Side-chain substitutions in a nanobody designed against LolA

The target was the outer membrane lipoprotein carrier protein LolA from Flavobacteriales.

Target sequence: MKLKFAIFFLLLFVKSFSQNFEGEIVYKNVCKSNKPDWKIEYCQLITDSIQNFYYKNGSYKYSHPKNENWTIFKQKENKIYTKTKKGKIFWKYTNSYNDSIVNVTINKKVLNILGYDCDELILETISGIQKYYYNSKLSINPELYKNHKYGNLYSITLITKSIPLKTIFIIESQGLVLESTAIKLDIDIIDKKIFLIPKNIEIEDGNF

Starting nanobody, the binder, numbered sequentially along its chain: EVQLVESGGGLVQAGGSLRLSCVASGIDLGEFPVAWYRQPPGNERDWVATIYEDKTFYADSVKGRFTVSRDNAKNTLYLQMNSLEPEDTATYYCWDGWSGIWGQGTLVTVSS

Predicted complex (target, then binder):
Amino acid sequence: MKLKFAIFFLLLFVKSFSQNFEGEIVYKNVCKSNKPDWKIEYCQLITDSIQNFYYKNGSYKYSHPKNENWTIFKQKENKIYTKTKKGKIFWKYTNSYNDSIVNVTINKKVLNILGYDCDELILETISGIQKYYYNSKLSINPELYKNHKYGNLYSITLITKSIPLKTIFIIESQGLVLESTAIKLDIDIIDKKIFLIPKNIEIEDGNF
Amino acid sequence: EVQLVESGGGLVQAGGSLRLSCVASGIDLGEFPVAWYRQPPGNERDWVATIYEDKTFYADSVKGRFTVSRDNAKNTLYLQMNSLEPEDTATYYCWDGWSGIWGQGTLVTVSS
Repeated sequence: MKLKFAIFFLLLFVKSFSQNFEGEIVYKNVCKSNKPDWKIEYCQLITDSIQNFYYKNGSYKYSHPKNENWTIFKQKENKIYTKTKKGKIFWKYTNSYNDSIVNVTINKKVLNILGYDCDELILETISGIQKYYYNSKLSINPELYKNHKYGNLYSITLITKSIPLKTIFIIESQGLVLESTAIKLDIDIIDKKIFLIPKNIEIEDGNF
Repeated sequence: EVQLVESGGGLVQAGGSLRLSCVASGIDLGEFPVAWYRQPPGNERDWVATIYEDKTFYADSVKGRFTVSRDNAKNTLYLQMNSLEPEDTATYYCWDGWSGIWGQGTLVTVSS
């Protein structure tokens, strides 16, 4: 009788501690050149210095607080939608790889971000080097991304099993270094309406 | 399917001019960063020029000699290359920032 009661109580505890991340992250974004002749104006043009990130059950949204542009991944549709600065909406499926991985390196506990000790994932790819800084407490279910191959997201989430707190993209073909660092993290329920695609805006097929 | 088709390459004497074209289908070139790159024989692919939001950007090696432009009605990206030098010899590629794909390239050979 006491053993059966303890097993039942333990199972309830395990379910309570296994929740995946849902919430909002504010990223600070920096674009810089890894070459002396790089154009600061281009970096400023392509970089939203602040982005809001929203996450719920495999769906994600990036938006800028002052601009109407955004990107939404709808997990059940396996589609990325983007609204451009000119107000047009495009979409693509995510089921194809677009940047082959050449090498993978993992380093433990390399820096602290917002009080989280982060591991580092380094991907060497055809296009350059991608670094991800993550902590397992911001856990996600990688199986939600088994068909999200674009940007190597499935490969990355199989390793990290978490939302990154920092990324560094060294894009050799463009001579750019893009850095994104979490400056605020709010674990909270996200209204699923954030991921709705507006019906009254022109949508163009991305043809991928 | 996004497709980028480059044309206009060929053999030209030093000091000459060429105009390259990149015709796009399956994407609206006016909405995204679009660029020219080049790959000299036996070398890595180098950035040449970008147009985005009606602003143009150039590598220092081509500044003042090359002009990137876009005709949105034809969904076509152009590269006007003037005062060509033997160092400009390369396969020239079109790239778009939405799909991240490359065209097949067009060869430019600049002879002494």

All structures and outcomes here are computer predictions, and binding was never measured.

Candidate 1. The substitution F32Y added a hydroxyl to the binder's Phe32, a CDR1 residue that lay against Thr84 and Phe90 on the target's strands. The candidate underperformed the starting design by a wide margin in silico. No reliable binding pose was found, which suggested that the site lacked either room for the hydroxyl or a hydrogen-bonding partner for it.

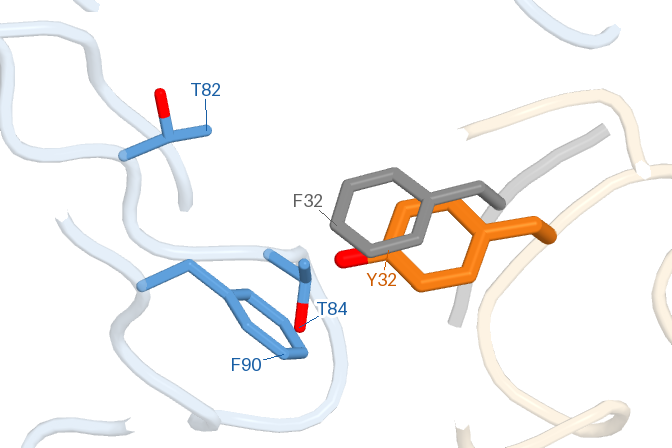
F32Y beside target Thr82, Thr84 and Phe90, with the old side chain in gray, the new one in orange and target residues in blue. Only one of the repeated predictions is pictured each time, with dashes for its possible hydrogen bonds; only those that persist from model to model count as bonds in the text.

Candidate 2. E31P/P33T/E53W altered CDR1 and CDR2. Binder Glu31 had hydrogen-bonded to target Thr84, formed a salt bridge with Lys88 and touched Lys86 and Phe90. Pro33 had grazed target Tyr42, while Glu53 had contacted Leu45 and paired with Lys85. The modelled interface deteriorated severely, and the nanobody could not be placed with confidence. Removing two acids from a lysine-rich surface may have contributed, as may moving a proline within CDR1.

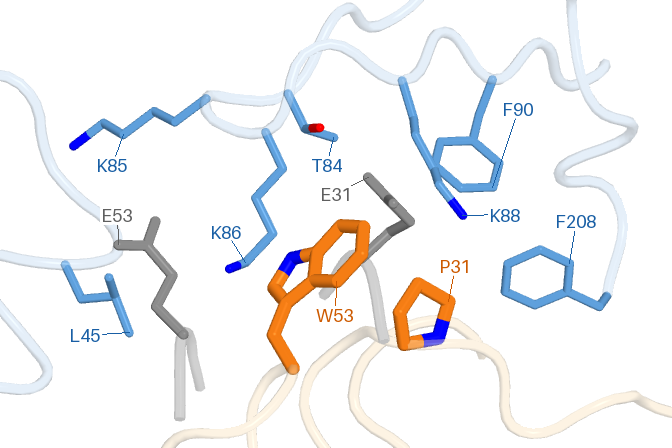
E31P and E53W with target Leu45, Thr84, Lys85, Lys86, Lys88 and Phe90 among the residues drawn.

Candidate 3. E31A/F57L shortened the same Glu31 together with CDR2's Phe57, which had rested on Glu41, Tyr42 and Leu45 in a target helix. Performance in silico was essentially unchanged, so the starting design remained the running best. Ala31 touched only target Phe90, and Leu57 kept Glu41 and Tyr42. New contacts elsewhere, including a salt bridge from binder Glu44 to target Lys35, may have offset the losses. Glu31's polar contacts appeared dispensable in this combination.

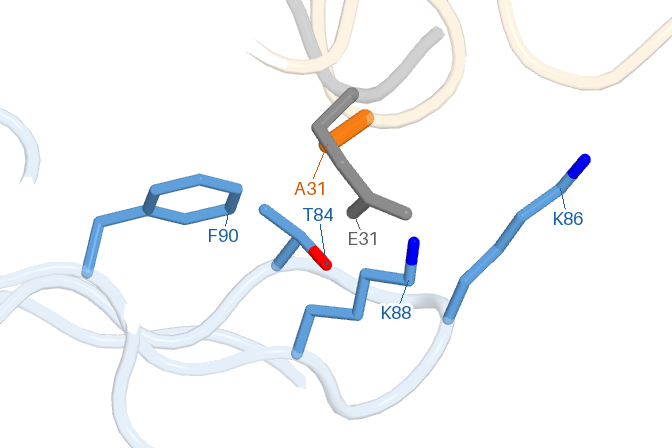
E31A near target Thr84, Lys86, Lys88 and Phe90.

Candidate 4. F32N/F57W replaced both phenylalanines, the one on target Thr84 and Phe90 and the one on the helix. This candidate underperformed the running best in silico. The pose shifted, with Trp57 reaching target Trp38 and hydrogen-bonding to Glu41, but Asn32 found no stable partner, and binder Asp28 and Glu31 left Phe90. A small polar amide was probably a poor cover for that nonpolar patch, although Trp57 may have shared responsibility.

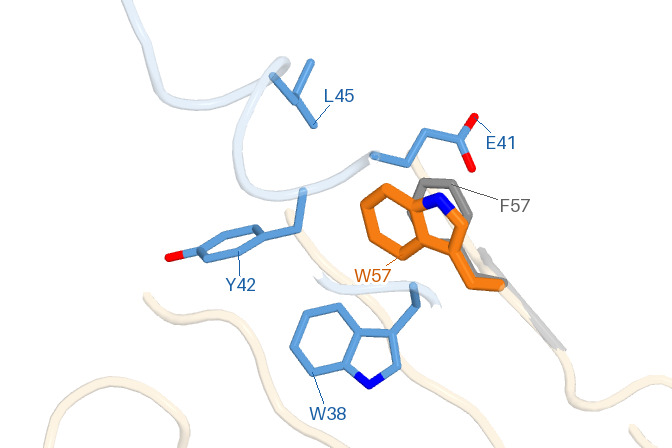
F57W with target Trp38, Glu41, Tyr42 and Leu45, the earlier binder superimposed on the new pose.

Candidate 5. G26N/G30A/Y52R changed two CDR1 glycines and a CDR2 tyrosine. Gly26 had skirted target residues 205 to 207, Gly30 had made a backbone hydrogen bond to Lys86, and Tyr52 had covered Leu45 and Ile46. A steep deterioration of the modelled interface followed, leaving no dependable pose. A charged arginine would be ill suited to those aliphatic side chains, and the loop may also have needed glycine's flexibility.

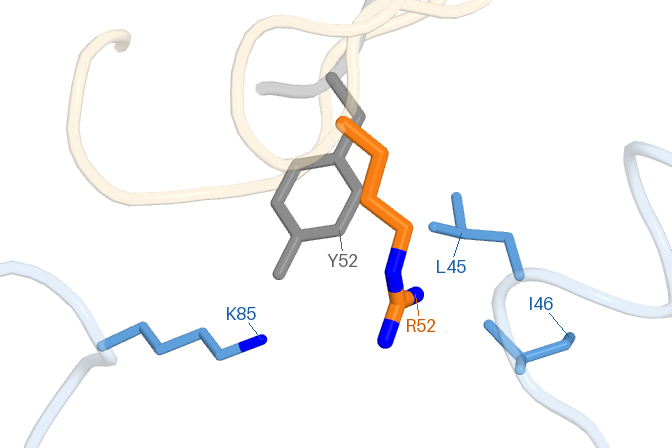
Y52R beside target Leu45, Ile46 and Lys85.

Candidate 6. F32Y/K55F/W95H combined tyrosine at the Thr84 and Phe90 contact with two other substitutions. CDR2's Lys55 had formed a salt bridge with target Glu41 and leaned on Leu45, whereas CDR3's Trp95 had only brushed Gln174. The candidate fell far short of the running best in silico. Its pose was undetermined, and because F32Y alone had done the same, little could be learned about the other two.

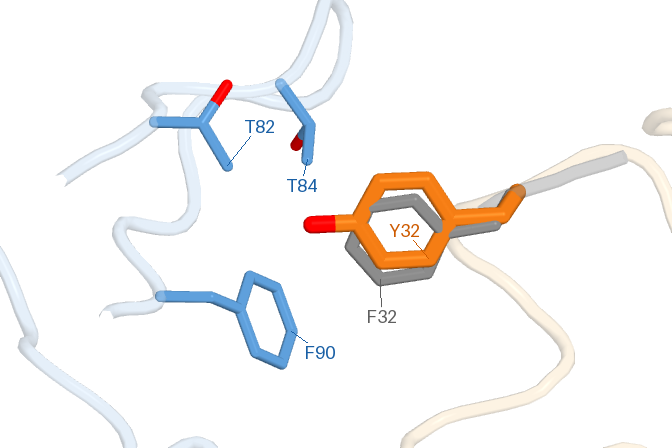
F32Y near target Thr82, Thr84 and Phe90, with the candidate superimposed on the earlier design's pose.

Candidate 7. P33E/T50P/Y52V addressed the target helix, where binder Pro33 had grazed Tyr42, Thr50 had lain against it, and Tyr52 had covered Leu45 and Ile46. The modelled interface improved, and this became the running best. Glu33 hydrogen-bonded to Tyr42, Pro50 kept contact with it, and Val52 touched Tyr42, Leu45 and Ile46. In CDR3, Trp98 reached target Gly206 and Ile101 reached Phe208, although Glu31 lost its salt bridge to Lys88. Compact side chains and a partner for the tyrosine hydroxyl plausibly seated the helix better, but no single substitution could be credited.

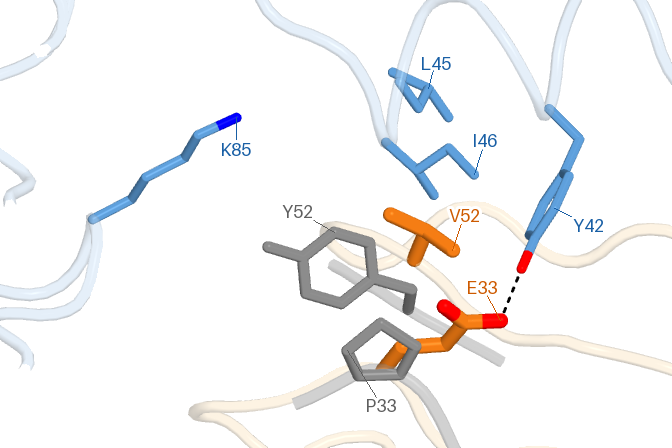
Y52V and P33E with target Tyr42, Leu45, Ile46 and Lys85.

Candidate 8. E31R/F32W/W98H changed Glu31 and Phe32, both on target Thr84 and Phe90, along with Trp98. That tryptophan had spanned target Thr82, Phe90, Trp91 and Lys92 and hydrogen-bonded to the Gly206 backbone. In silico, the candidate underperformed badly. Arg31 paired with target Glu204 and Trp32 reached Phe208, but His98 retained only Lys92 and Gly206, and the binder's bonds to Lys85, Lys86 and Lys88 from positions 53, 30 and 28 disappeared. Contacts gained near the target's C terminus apparently could not replace those lost.

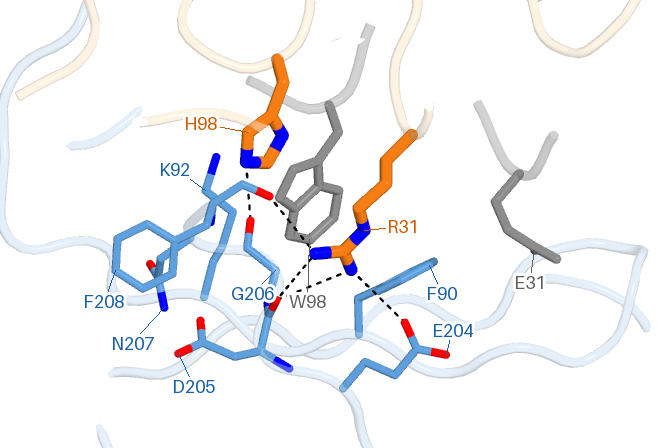
W98H and E31R with target Phe90, Lys92 and residues 204 to 208.

Candidate 9. F32Y/D54W/S99N altered Phe32, still on target Thr84 and Phe90; CDR2's Asp54, paired with Lys86; and CDR3's Ser99, next to Phe208. The modelled interface was much poorer than that of the running best. As with the earlier Tyr32 candidates, no credible pose emerged. The tyrosine may have been sufficient cause, so the value of Asp54's salt bridge remained unclear.

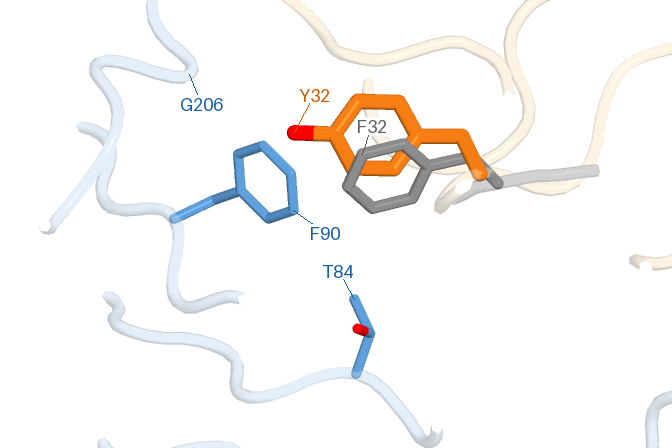
F32Y beside target Thr84, Phe90 and Gly206.

Candidate 10. F32I/K55E put a β-branched residue in place of the ring on target Thr84 and Phe90, and reversed the charge of Lys55, which had touched Leu45 and paired with Glu41. The candidate underperformed heavily in silico, with no well-defined pose. Glu55 would be expected to repel target Glu41, though a poor fit of isoleucine could also have contributed.

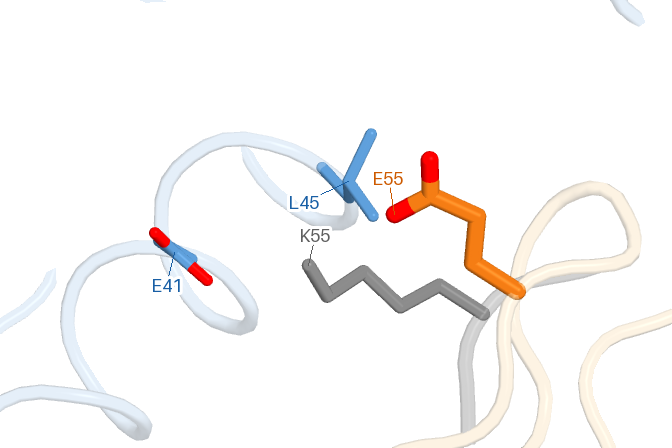
K55E near target Glu41 and Leu45.

Candidate 11. D28S/F32L replaced CDR1's Asp28, which had formed a salt bridge with target Lys88, and Phe32 on Thr84 and Phe90. The modelled interface held about level, and the running best was retained. Ser28 hydrogen-bonded to target Lys88 and Glu204. Leu32 kept only Thr84, but binder Ile27 took up contact with Phe90. Position 32 thus seemed to tolerate a nonpolar residue of suitable shape, at least alongside Ser28.

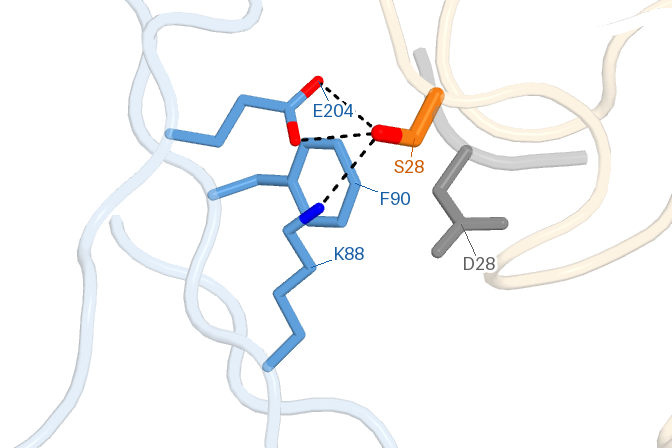
D28S with target Lys88, Phe90 and Glu204.

Candidate 12. D28T alone exchanged the aspartate paired with target Lys88 for a neutral hydroxyl side chain. It outperformed the running best in silico and took its place. Thr28 made only glancing contact with target Lys88 and Glu204, so new contacts did not explain the gain. Removing a negative charge near Glu204 may have helped. Serine would have offered the same relief, perhaps masked by the accompanying F32L.

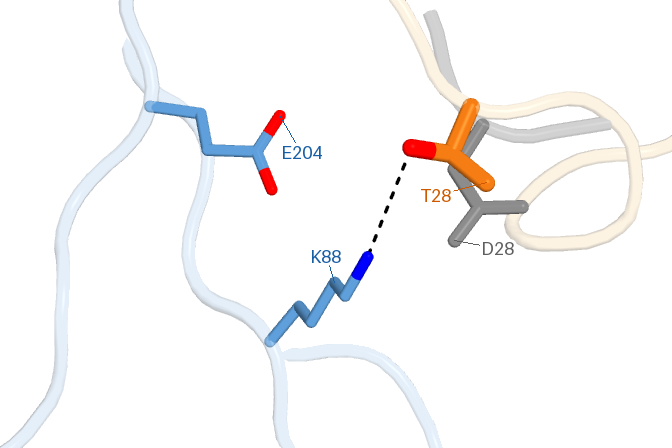
D28T near target Lys88 and Glu204.

Candidate 13. F57H replaced the phenyl ring that by now touched target Trp38, Glu41, Tyr42 and Leu45. The modelled interface deteriorated sharply. His57 kept Glu41 and Tyr42 but lost Trp38 and Leu45. Since leucine had been tolerated earlier in a double substitution, the likely problem was histidine's polarity on a largely hydrophobic surface, rather than its size alone.

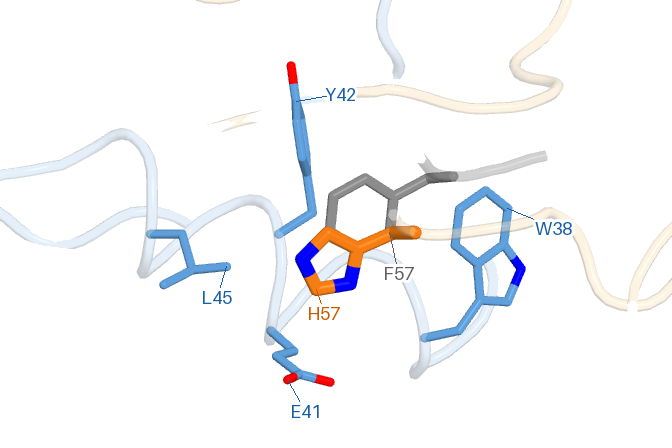
F57H with target Trp38, Glu41, Tyr42 and Leu45.

Candidate 14. G26H/A59V enlarged two peripheral residues, CDR1's Gly26, which had brushed target Asp205, and CDR2's Ala59, which had just reached Trp38. The pair outperformed the running best in silico and was carried forward. Val59 now lay against Trp38, His26 stayed at the fringe near Glu204 and Asp205, and binder Thr28 gained a backbone hydrogen bond to Glu204. Added nonpolar contact with Trp38 was a plausible reason, but neither substitution was tested alone.

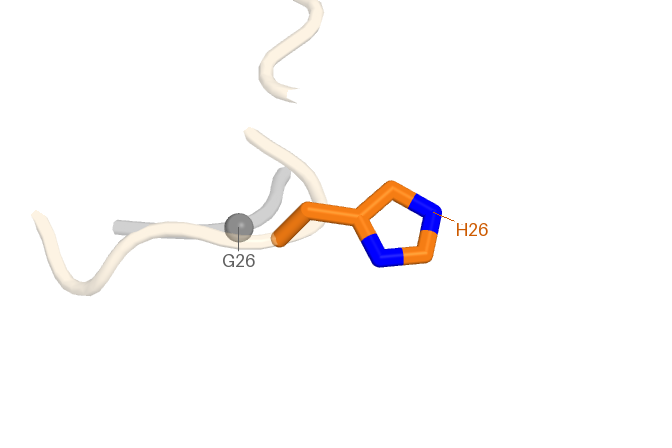
G26H, with no target residue near enough to be drawn.

Candidate 15. V52L/W98S lengthened Val52, on target Tyr42, Leu45 and Ile46, and removed the indole that had spanned Thr82, Phe90, Trp91, Lys92 and Gly206. The result was a large deterioration of the modelled interface. Leu52 lost Tyr42, Ser98 merely grazed Phe208, and binder Thr28 lost its hydrogen bonds. Serine was probably too small to cover the surface that tryptophan had occupied, although Leu52 may have added to the loss.

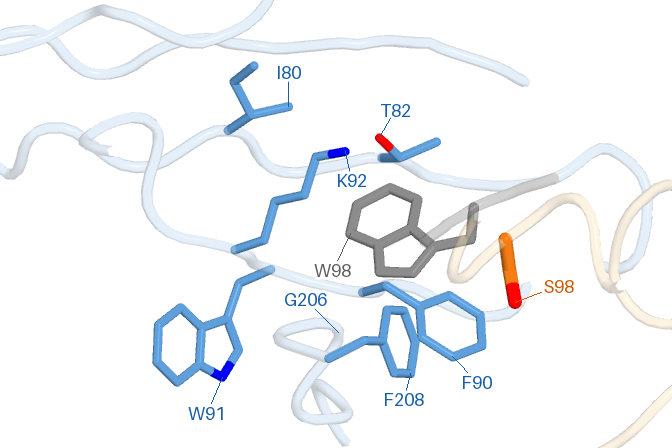
W98S with target Ile80, Thr82, Phe90, Trp91, Lys92, Gly206 and Phe208.

Candidate 16. E33W/W98I/S99K replaced Glu33, hydrogen-bonded to target Tyr42; Trp98, on the strands and Gly206; and Ser99, beside Phe208. This candidate greatly underperformed the running best in silico. Trp33 preserved the hydrogen bond and added target Ile46, and Lys99 paired with Glu204, but Ile98 touched only Phe90. Together with the histidine and serine candidates, this suggested that position 98 needed a broad ring system, though it was never changed in isolation.

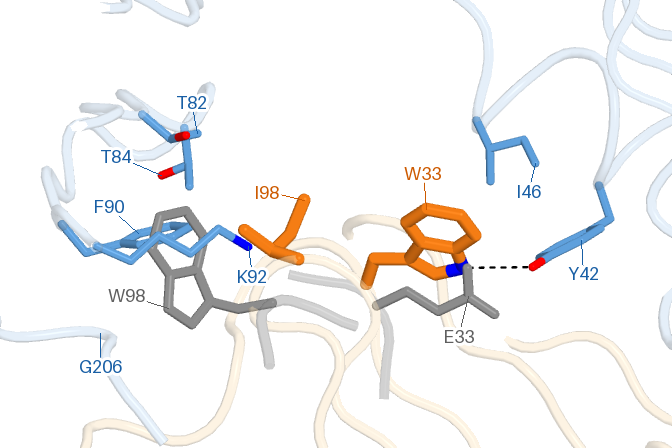
W98I and E33W with target Tyr42, Ile46, Thr82, Thr84, Phe90, Lys92 and Gly206.

The best design overall was candidate 14, carrying G26H/D28T/P33E/T50P/Y52V/A59V. It far outperformed the starting design in silico, and its interface was predicted with confidence.

Final sequence: EVQLVESGGGLVQAGGSLRLSCVASHITLGEFEVAWYRQPPGNERDWVAPIVEDKTFYVDSVKGRFTVSRDNAKNTLYLQMNSLEPEDTATYYCWDGWSGIWGQGTLVTVSS

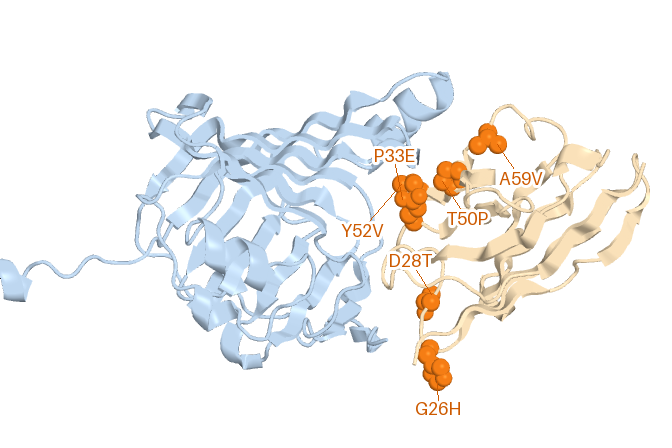
The whole final complex, with the target in pale blue, the binder in pale orange and the side chains that differ from the start as orange spheres.

The predictions favored a binder that covered two largely nonpolar regions of LolA. On the strands around target Thr82, Thr84 and Phe90, they favored tryptophan at binder position 98 and phenylalanine at 32, with leucine tolerated there in one combination. On the helical surface bearing target Trp38, Tyr42, Leu45 and Ile46, they favored hydrophobic Phe57, supported by framework Trp47. Compact Pro50, Val52 and Val59 and a hydrogen-bonding Glu33 also suited this surface, although they arrived in groups.

At the rim, the models favored neutral threonine at binder position 28, between target Lys88 and Glu204. They also retained complementary charges, with binder Glu53 and Asp54 facing target Lys85 and Lys86, and binder Lys55 facing Glu41. The clearest substitutions to avoid were tyrosine at 32 and histidine at 57. On evidence from combined substitutions, the predictions also disfavored a smaller residue at 98, arginine at 52 and an acid at 55.